Minibinder variants against a Shewanella TraR/DksA family regulator

This site on a TraR/DksA family transcriptional regulator from Shewanella mixes nonpolar side chains with acidic, basic and neutral polar groups, spread over helices and loops. A binder has to cover the greasy surface without leaving buried charges unpaired.

Target sequence: MNQQDTRARLSQIEQQLREDLAVELLEHQFNDEQLSCIQKMDLSNLIDYMSEIKHAGSCLFEKLMRLDAAYCQLELGLYGLCSDCESDIEPQRLSADPTEQRCHICAIRYKNEHRHELRLNH

The starting design, a helical minibinder of 78 residues: MSSEEALELLREARRYSQRAREALFAGDREEARENLREAIEAFDEIARYGADILDFPREAELFYRLRRNAYSKLAKLQ

The predicted pose of the binder on its target:
């Protein structure tokens, strides 16, 4: 997958995640002005803001972090390399999720070490 | 420092920055501080010795943004 195709896939994912975020925030009684401001934030600032207010669900927040990391990898010429061991991420993993950060082995190791269902409480 | 060495350090600092975000998400503030300190150490080495990376617009923009962010996050955790 070339860099232009990858950027297009990441952009589509970003659009969907921002739509999902808007729905979630409306359910938590954010008003239209708050939502407008949030949607205008660049991705990095949005992630930090959501972490501080703790209003997004852990699944959506995690997906946004992976998306931002994927954009950074693309800018650094590292797209497709595992962030832990630097081996190639399996093509089928990237095809299924272009924001994948870890090869299969490292993903299993990370899950076992971090029990990703824990949530920040401030 | 060569441009390649500066880029390697930037890649390393980005990985530490990513790990710090993950640690904060998991509620481990000490792990987050440790990773931010490692990221800042790498960013500061780039700033002192990596003049060549500053001539590449995309990498330079990422460097300045990530370094500013790491300092800000560490300050909030102390």
């Amino acid at each position: 997958m070339n860099q232009q195709d990858t950027r297009a896939r990441l952009s589509q994912i970003e659009q969907q995640l921002r739509e999902d975020l808007a729905v979630e925030l409306l359910e938590h009684q954010f008003n239209d002005e708050q939502l407008s401001c949030i949607q205008k934030m660049d991705l990095s600032n949005l992630i930090d803001y959501m972490s501080e207010i703790k209003h997004a669900g852990s699944c959506l927040f995690e997906k946004l972090m992976r998306l931002d990391a994927a954009y950074c990898q693309l800018e650094l010429g590292l797209y497709g390399l595992c962030s832990d061991c630097e081996s190639d991420i399996e093509p089928q993993r990237l095809s299924a999720d272009p924001t994948e950060q870890r090869c299969h082995i490292c993903a299993i190791r990370y899950k076992n070490e971090h029990r990703h269902e824990l949530r920040l409480n401030h | 420092m060569s441009s390649e060495e500066a880029l390697e350090l930037l890649r390393e600092a980005r990985r530490y920055s990513q790990r710090a975000r993950e640690a904060l998400f998991a509620g481990d503030r000490e792990e987050a501080r440790e990773n931010l300190r490692e990221a800042i150490e790498a960013f500061d080495e780039i700033a002192r010795y990596g003049a060549d990376i500053l001539d590449f617009p995309r990498e330079a923009e990422l460097f300045y943004r990530l370094r500013r962010n790491a300092y800000s996050k560490l300050a909030k955790l102390q």

All structures and binding effects described here were predicted by computation, and none was measured. Each candidate was made by editing the parent, meaning the best binder so far, and was ranked against it.

The first candidate changed phenylalanine 25 to leucine in helix 1, where the ring rested on target Phe61 and Met65. It ranked lower. The complex could not be modelled reliably, but a smaller side chain probably covered this nonpolar patch less well.

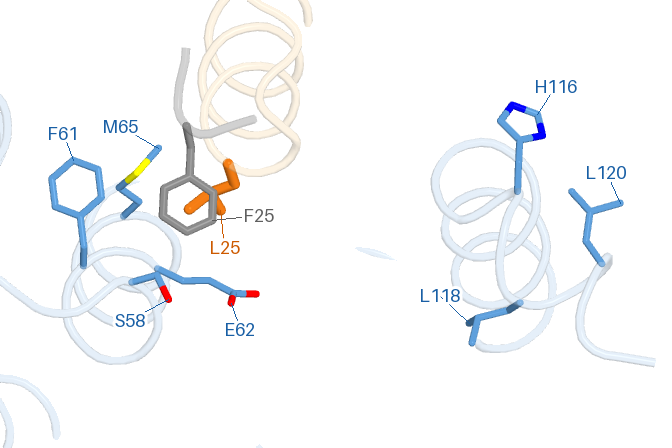
Phenylalanine 25 to leucine is shown with the old side chain gray, the new one orange and target residues, including Phe61 and Met65, blue. These views use one predicted model apiece and draw its polar contacts as dashes; the text follows the consensus of the predictions, so the two can differ.

Arginine 65 to tyrosine altered a helix 3 residue that only grazed target Ser44 and Cys72. The edit was expected to hurt greatly. No dependable placement emerged, and such faint original contacts did not explain the size of the loss.

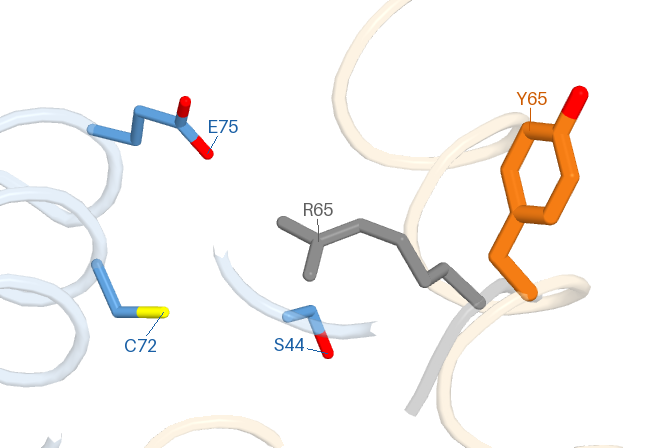
Arginine 65 to tyrosine is laid onto the parent's pose near target Ser44, Cys72 and Glu75.

In helix 1, glutamine 18 to arginine replaced a side chain in light contact with target Met65 and Ala69. This candidate ranked far lower. Its binding mode was uncertain, though a longer, charged residue may have been hard to accommodate beside those nonpolar groups.

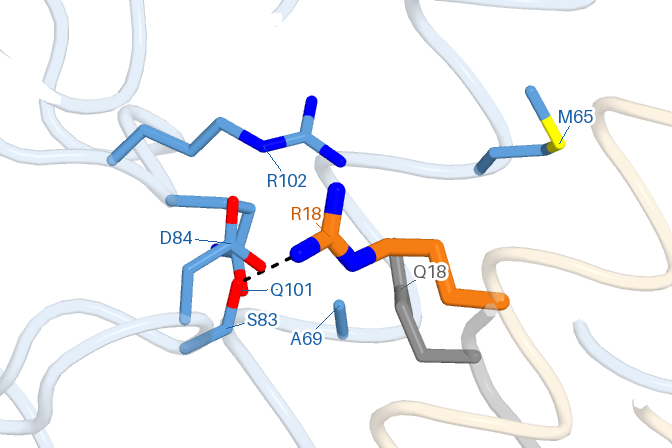
Glutamine 18 to arginine appears with target Met65, Ala69 and Arg102.

Glycine 27 to valine was paired with arginine 65 to serine. The glycine sat in a loop without lasting target contact, while the arginine brushed target Ser44 and Cys72. The pair ranked lower. No trustworthy complex resulted, and the comparison could not separate the edits.

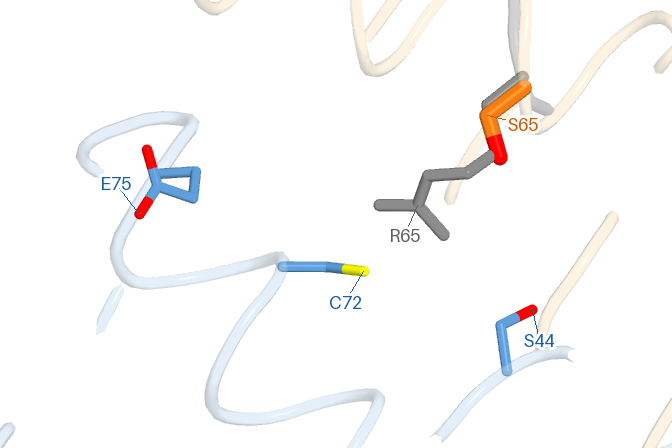
Arginine 65 to serine is shown beside target Ser44, Cys72 and Glu75.

Another candidate combined arginine 11 to valine with leucine 62 to histidine. The arginine, in helix 1, hydrogen-bonded to the backbone of target Leu76 and lay against target Leu78; the leucine, in helix 3, also met target Leu76. Together the edits were expected to hurt. The binder's position was unresolved, and either the loss of the arginine's reach or added polarity beside the target leucine could have been responsible.

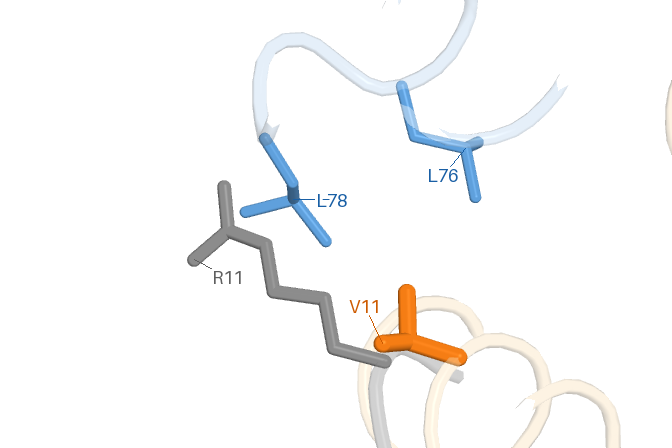
Arginine 11 to valine is drawn with target Leu76 and Leu78.

Arginine 11 to methionine and phenylalanine 25 to leucine changed residues that touched, respectively, target Leu76 and Leu78 and target Phe61 and Met65. The combination ranked far lower and gave no reliable structure. The drop exceeded that for the leucine edit alone, suggesting that binder Arg11 supplied something methionine could not, perhaps its hydrogen bond.

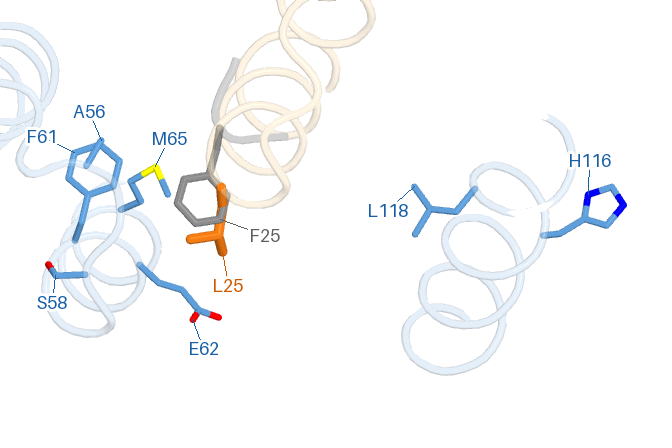
Phenylalanine 25 to leucine appears among target Ala56, Phe61, Met65 and Leu118.

Phenylalanine 25 to leucine was also combined with arginine 29 to tyrosine. The ring covered target Phe61 and Met65, whereas the arginine, in helix 2, had no regular partner on the target. This candidate ranked lower, much as the leucine edit had alone. Its placement was doubtful, with no sign that tyrosine compensated for the missing ring.

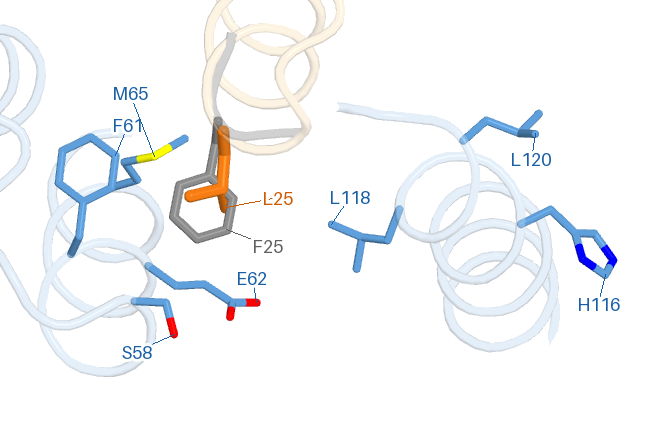
Phenylalanine 25 to leucine is shown near target Ser58, Phe61 and Met65.

Leucine 62 to lysine changed the helix 3 side chain lying against target Leu76. The prediction was that it would hurt. New contacts could not be assigned, but a charged amine was plausibly a poor substitute where leucine had met leucine.

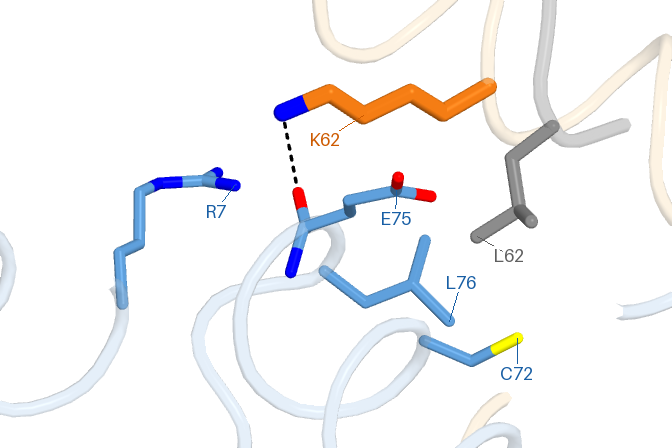
Leucine 62 to lysine is drawn with target Arg7, Cys72, Glu75 and Leu76.

Glycine 27 to valine was then made alone, at the loop position lacking persistent target contact. It ranked lower, with no well-defined complex. Contacts offered no explanation, although the loop may have needed backbone angles that glycine adopts more easily. The earlier pairing therefore said little about serine at binder position 65.

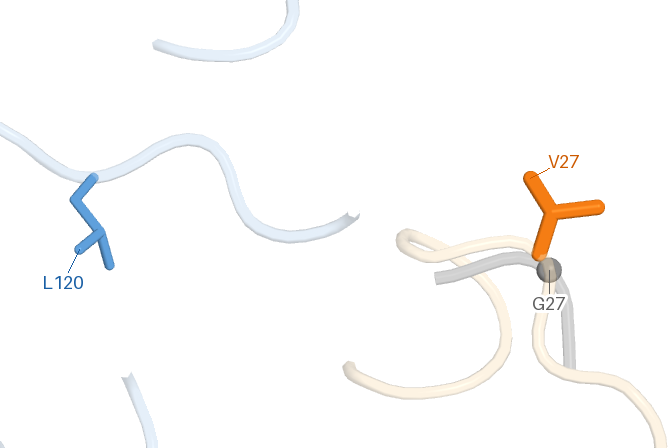
Glycine 27 to valine appears with target Leu120.

Phenylalanine 25 to methionine put a flexible chain in place of the ring on target Phe61 and Met65. The candidate ranked below the parent. Its geometry was unsettled, but with leucine also disfavored, nonpolar character alone seemed insufficient, and the broad, flat ring probably mattered.

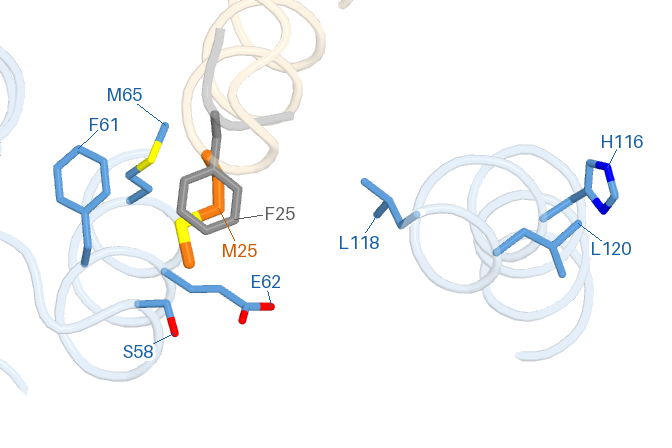
Phenylalanine 25 to methionine is shown beside target Phe61, Met65 and Leu118.

Glutamate 22 to isoleucine and alanine 26 to arginine came together in helix 1. The glutamate formed a salt bridge with target Arg102 and leaned on target Tyr110, while the alanine just reached target Leu120. This candidate ranked far higher, and both edits passed into the new parent. The binder shifted, setting its Ile22 on target Met65 and its Arg26 lightly against target Glu117 and Leu120. Binder Gln18 now also packed against target Met65, and binder Arg15 and Arg21 hydrogen-bonded to the backbones of target Ser83 and Ser44, respectively. In exchange, binder Arg14 left target Cys72, binder Phe25 left target Met65, and binder Arg15 lost its salt bridge to target Glu86. Nonpolar cover for the methionine may have driven the gain, but neither edit was isolated.

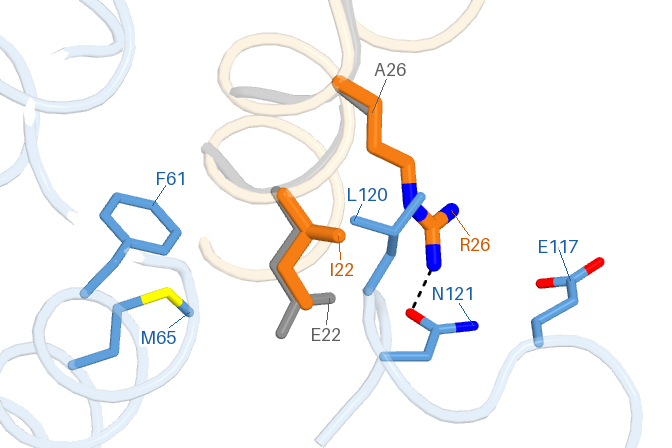
Glutamate 22 to isoleucine and alanine 26 to arginine are shown near target Met65, Glu117 and Leu120, with the old binder laid onto the new pose.

On this parent, lysine 76 to arginine altered a helix 3 residue that was salt-bridged to target Glu52. The ranking was essentially unchanged, and the edit was not kept. Arginine preserved the bridge, so either positive group apparently served. A new hydrogen bond from binder Arg14 to target Gln73 brought no evident benefit.

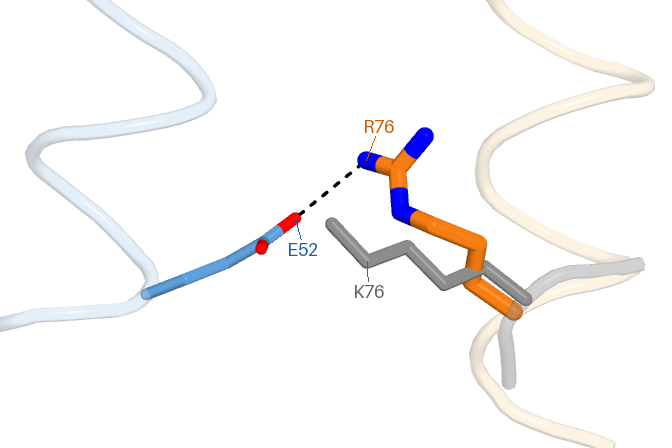
Lysine 76 to arginine is drawn with target Glu52.

Arginine 14 to histidine replaced a helix 1 side chain that hydrogen-bonded to the backbone of target Ala69 and rested on target Leu76. It was expected to hurt. Histidine settled against target Ala69 and Cys72 without that bond, probably for lack of reach. Binder Arg11 also lost its packing against target Glu86, and binder Arg15 its bond to target Ser83.

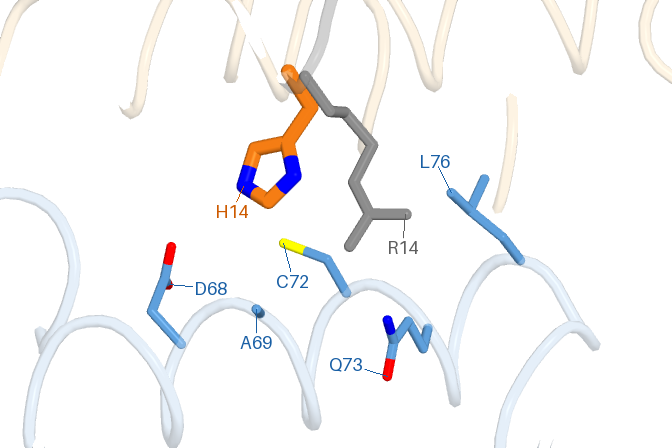
Arginine 14 to histidine appears among target Ala69, Cys72 and Leu76.

Asparagine 69 to glutamate edited a helix 3 residue that, in this parent, only skimmed target Ser44. The candidate ranked higher and became the parent. Glutamate hydrogen-bonded to that serine, likely helped by its extra length and a carboxylate that readily accepts such bonds. Elsewhere, binder Phe25 gained contact with target Met50 and traded packing against target Ser51 for a hydrogen bond to it through its own backbone.

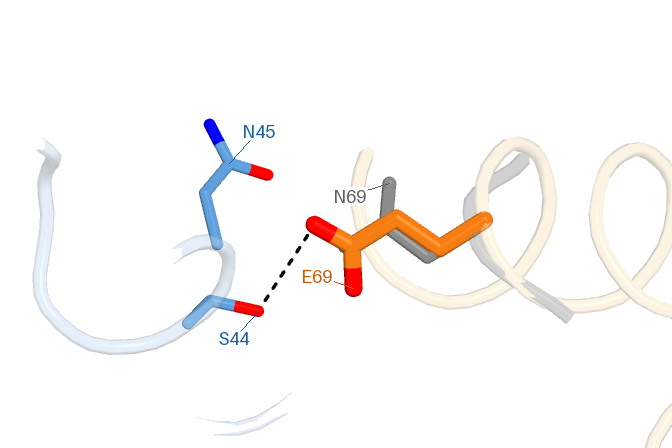
Asparagine 69 to glutamate is shown with target Ser44 and Asn45.

Isoleucine 22 to leucine moved a branch point in the side chain resting on target Met65. The result ranked far lower. Leucine met target Phe61 instead. Binder Phe25 lost target Met50 and Ala56 and reverted from bonding with target Ser51 to packing against it, while binder Gln18 gained a hydrogen bond to the backbone of target Met65. Since the isomers share size and greasiness, shape was the likely cause.

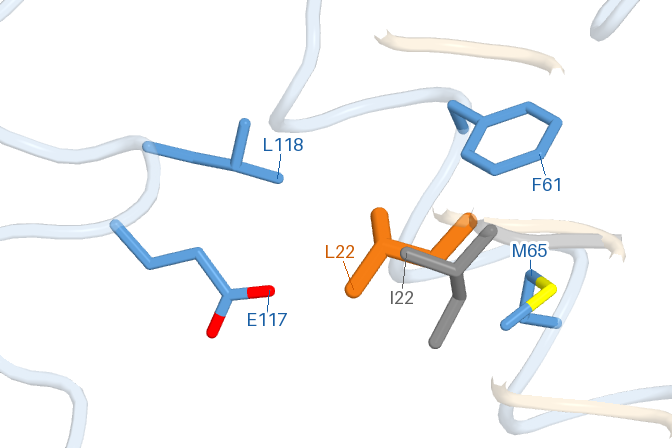
Isoleucine 22 to leucine is drawn beside target Phe61, Met65, Glu117 and Leu118.

Arginine 15 to tyrosine changed a helix 1 residue that by then made only glancing contact with target Ser83. The edit was expected to help and was carried forward. Tyrosine itself merely brushed target Arg102, Tyr110 and His114. However, binder Arg19 gained a hydrogen bond to target Tyr110 and contact with target His114, and binder Arg14 settled against target Gln73. The benefit may have come through these neighbors, or from removing positive charge near target Arg102.

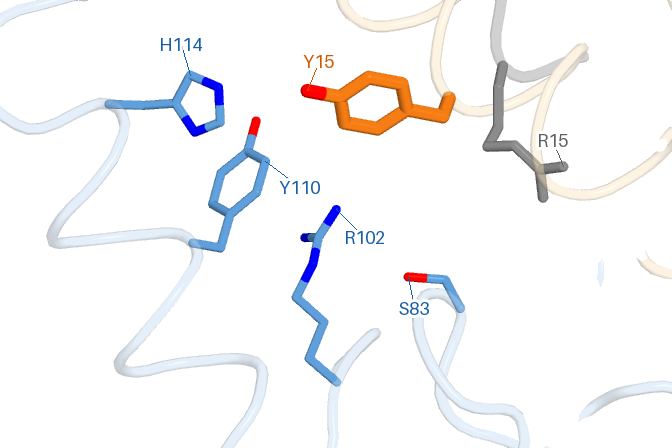
Arginine 15 to tyrosine appears with target Ser83, Arg102, Tyr110 and His114.

Phenylalanine 25 to arginine replaced a ring now surrounded by target Met50, Ala56, Ser58, Phe61 and Leu118, at a residue whose backbone bonded to target Ser51. This candidate fell far lower in the ranking. No credible arrangement was found, probably because this largely nonpolar pocket could not offset the cost of burying a charge.

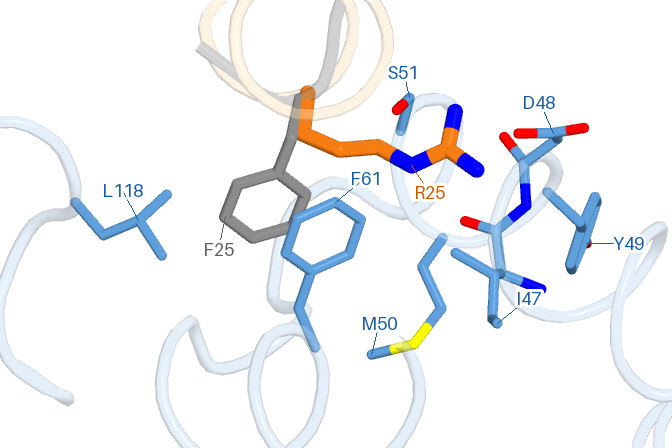
Phenylalanine 25 to arginine is laid onto the parent's pose among target Met50, Ser51, Phe61 and Leu118.

The best design overall carried glutamate 22 to isoleucine, alanine 26 to arginine, asparagine 69 to glutamate and arginine 15 to tyrosine. It ranked far higher than the start, and its interface was predicted with confidence.

Final sequence: MSSEEALELLREARYYSQRARIALFRGDREEARENLREAIEAFDEIARYGADILDFPREAELFYRLRREAYSKLAKLQ

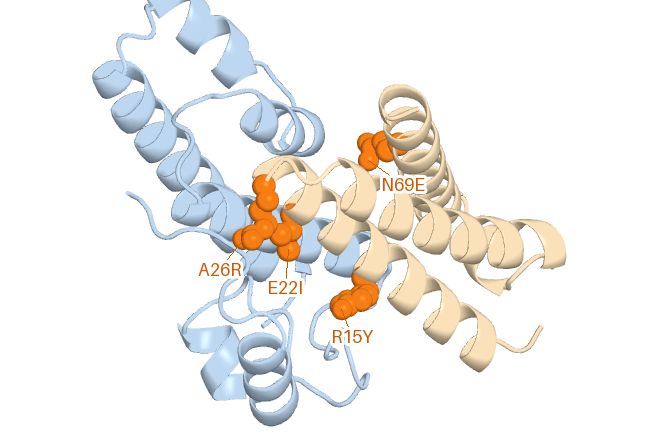
The whole final complex is shown with the target pale blue, the binder pale orange and the side chains that differ from the start as orange spheres.

Against this target, the predictions favored closely fitted nonpolar side chains on the binder: Phe25 in the pocket around target Met50 and Phe61, Ile22 on target Met65, and Leu62 beside target Leu76. Around these they favored long polar residues, with binder Arg14 reaching the backbone of target Ala69 and binder Glu69 bonding to target Ser44. Tyrosine was preferred to arginine at binder position 15.

The final model also paired binder Arg11 with target Glu86, binder Arg19 with target Glu117, and binder Arg21 with target Asp48 and Asp68, while binder Arg26 bonded to the backbone of target His116 and Glu117. None of these arginines was tested alone. The predictions argued against smaller or charged replacements for binder Phe25 and, elsewhere on the binder, against histidine at position 14, arginine at 18, leucine at 22, valine at 27, lysine at 62 and tyrosine at 65.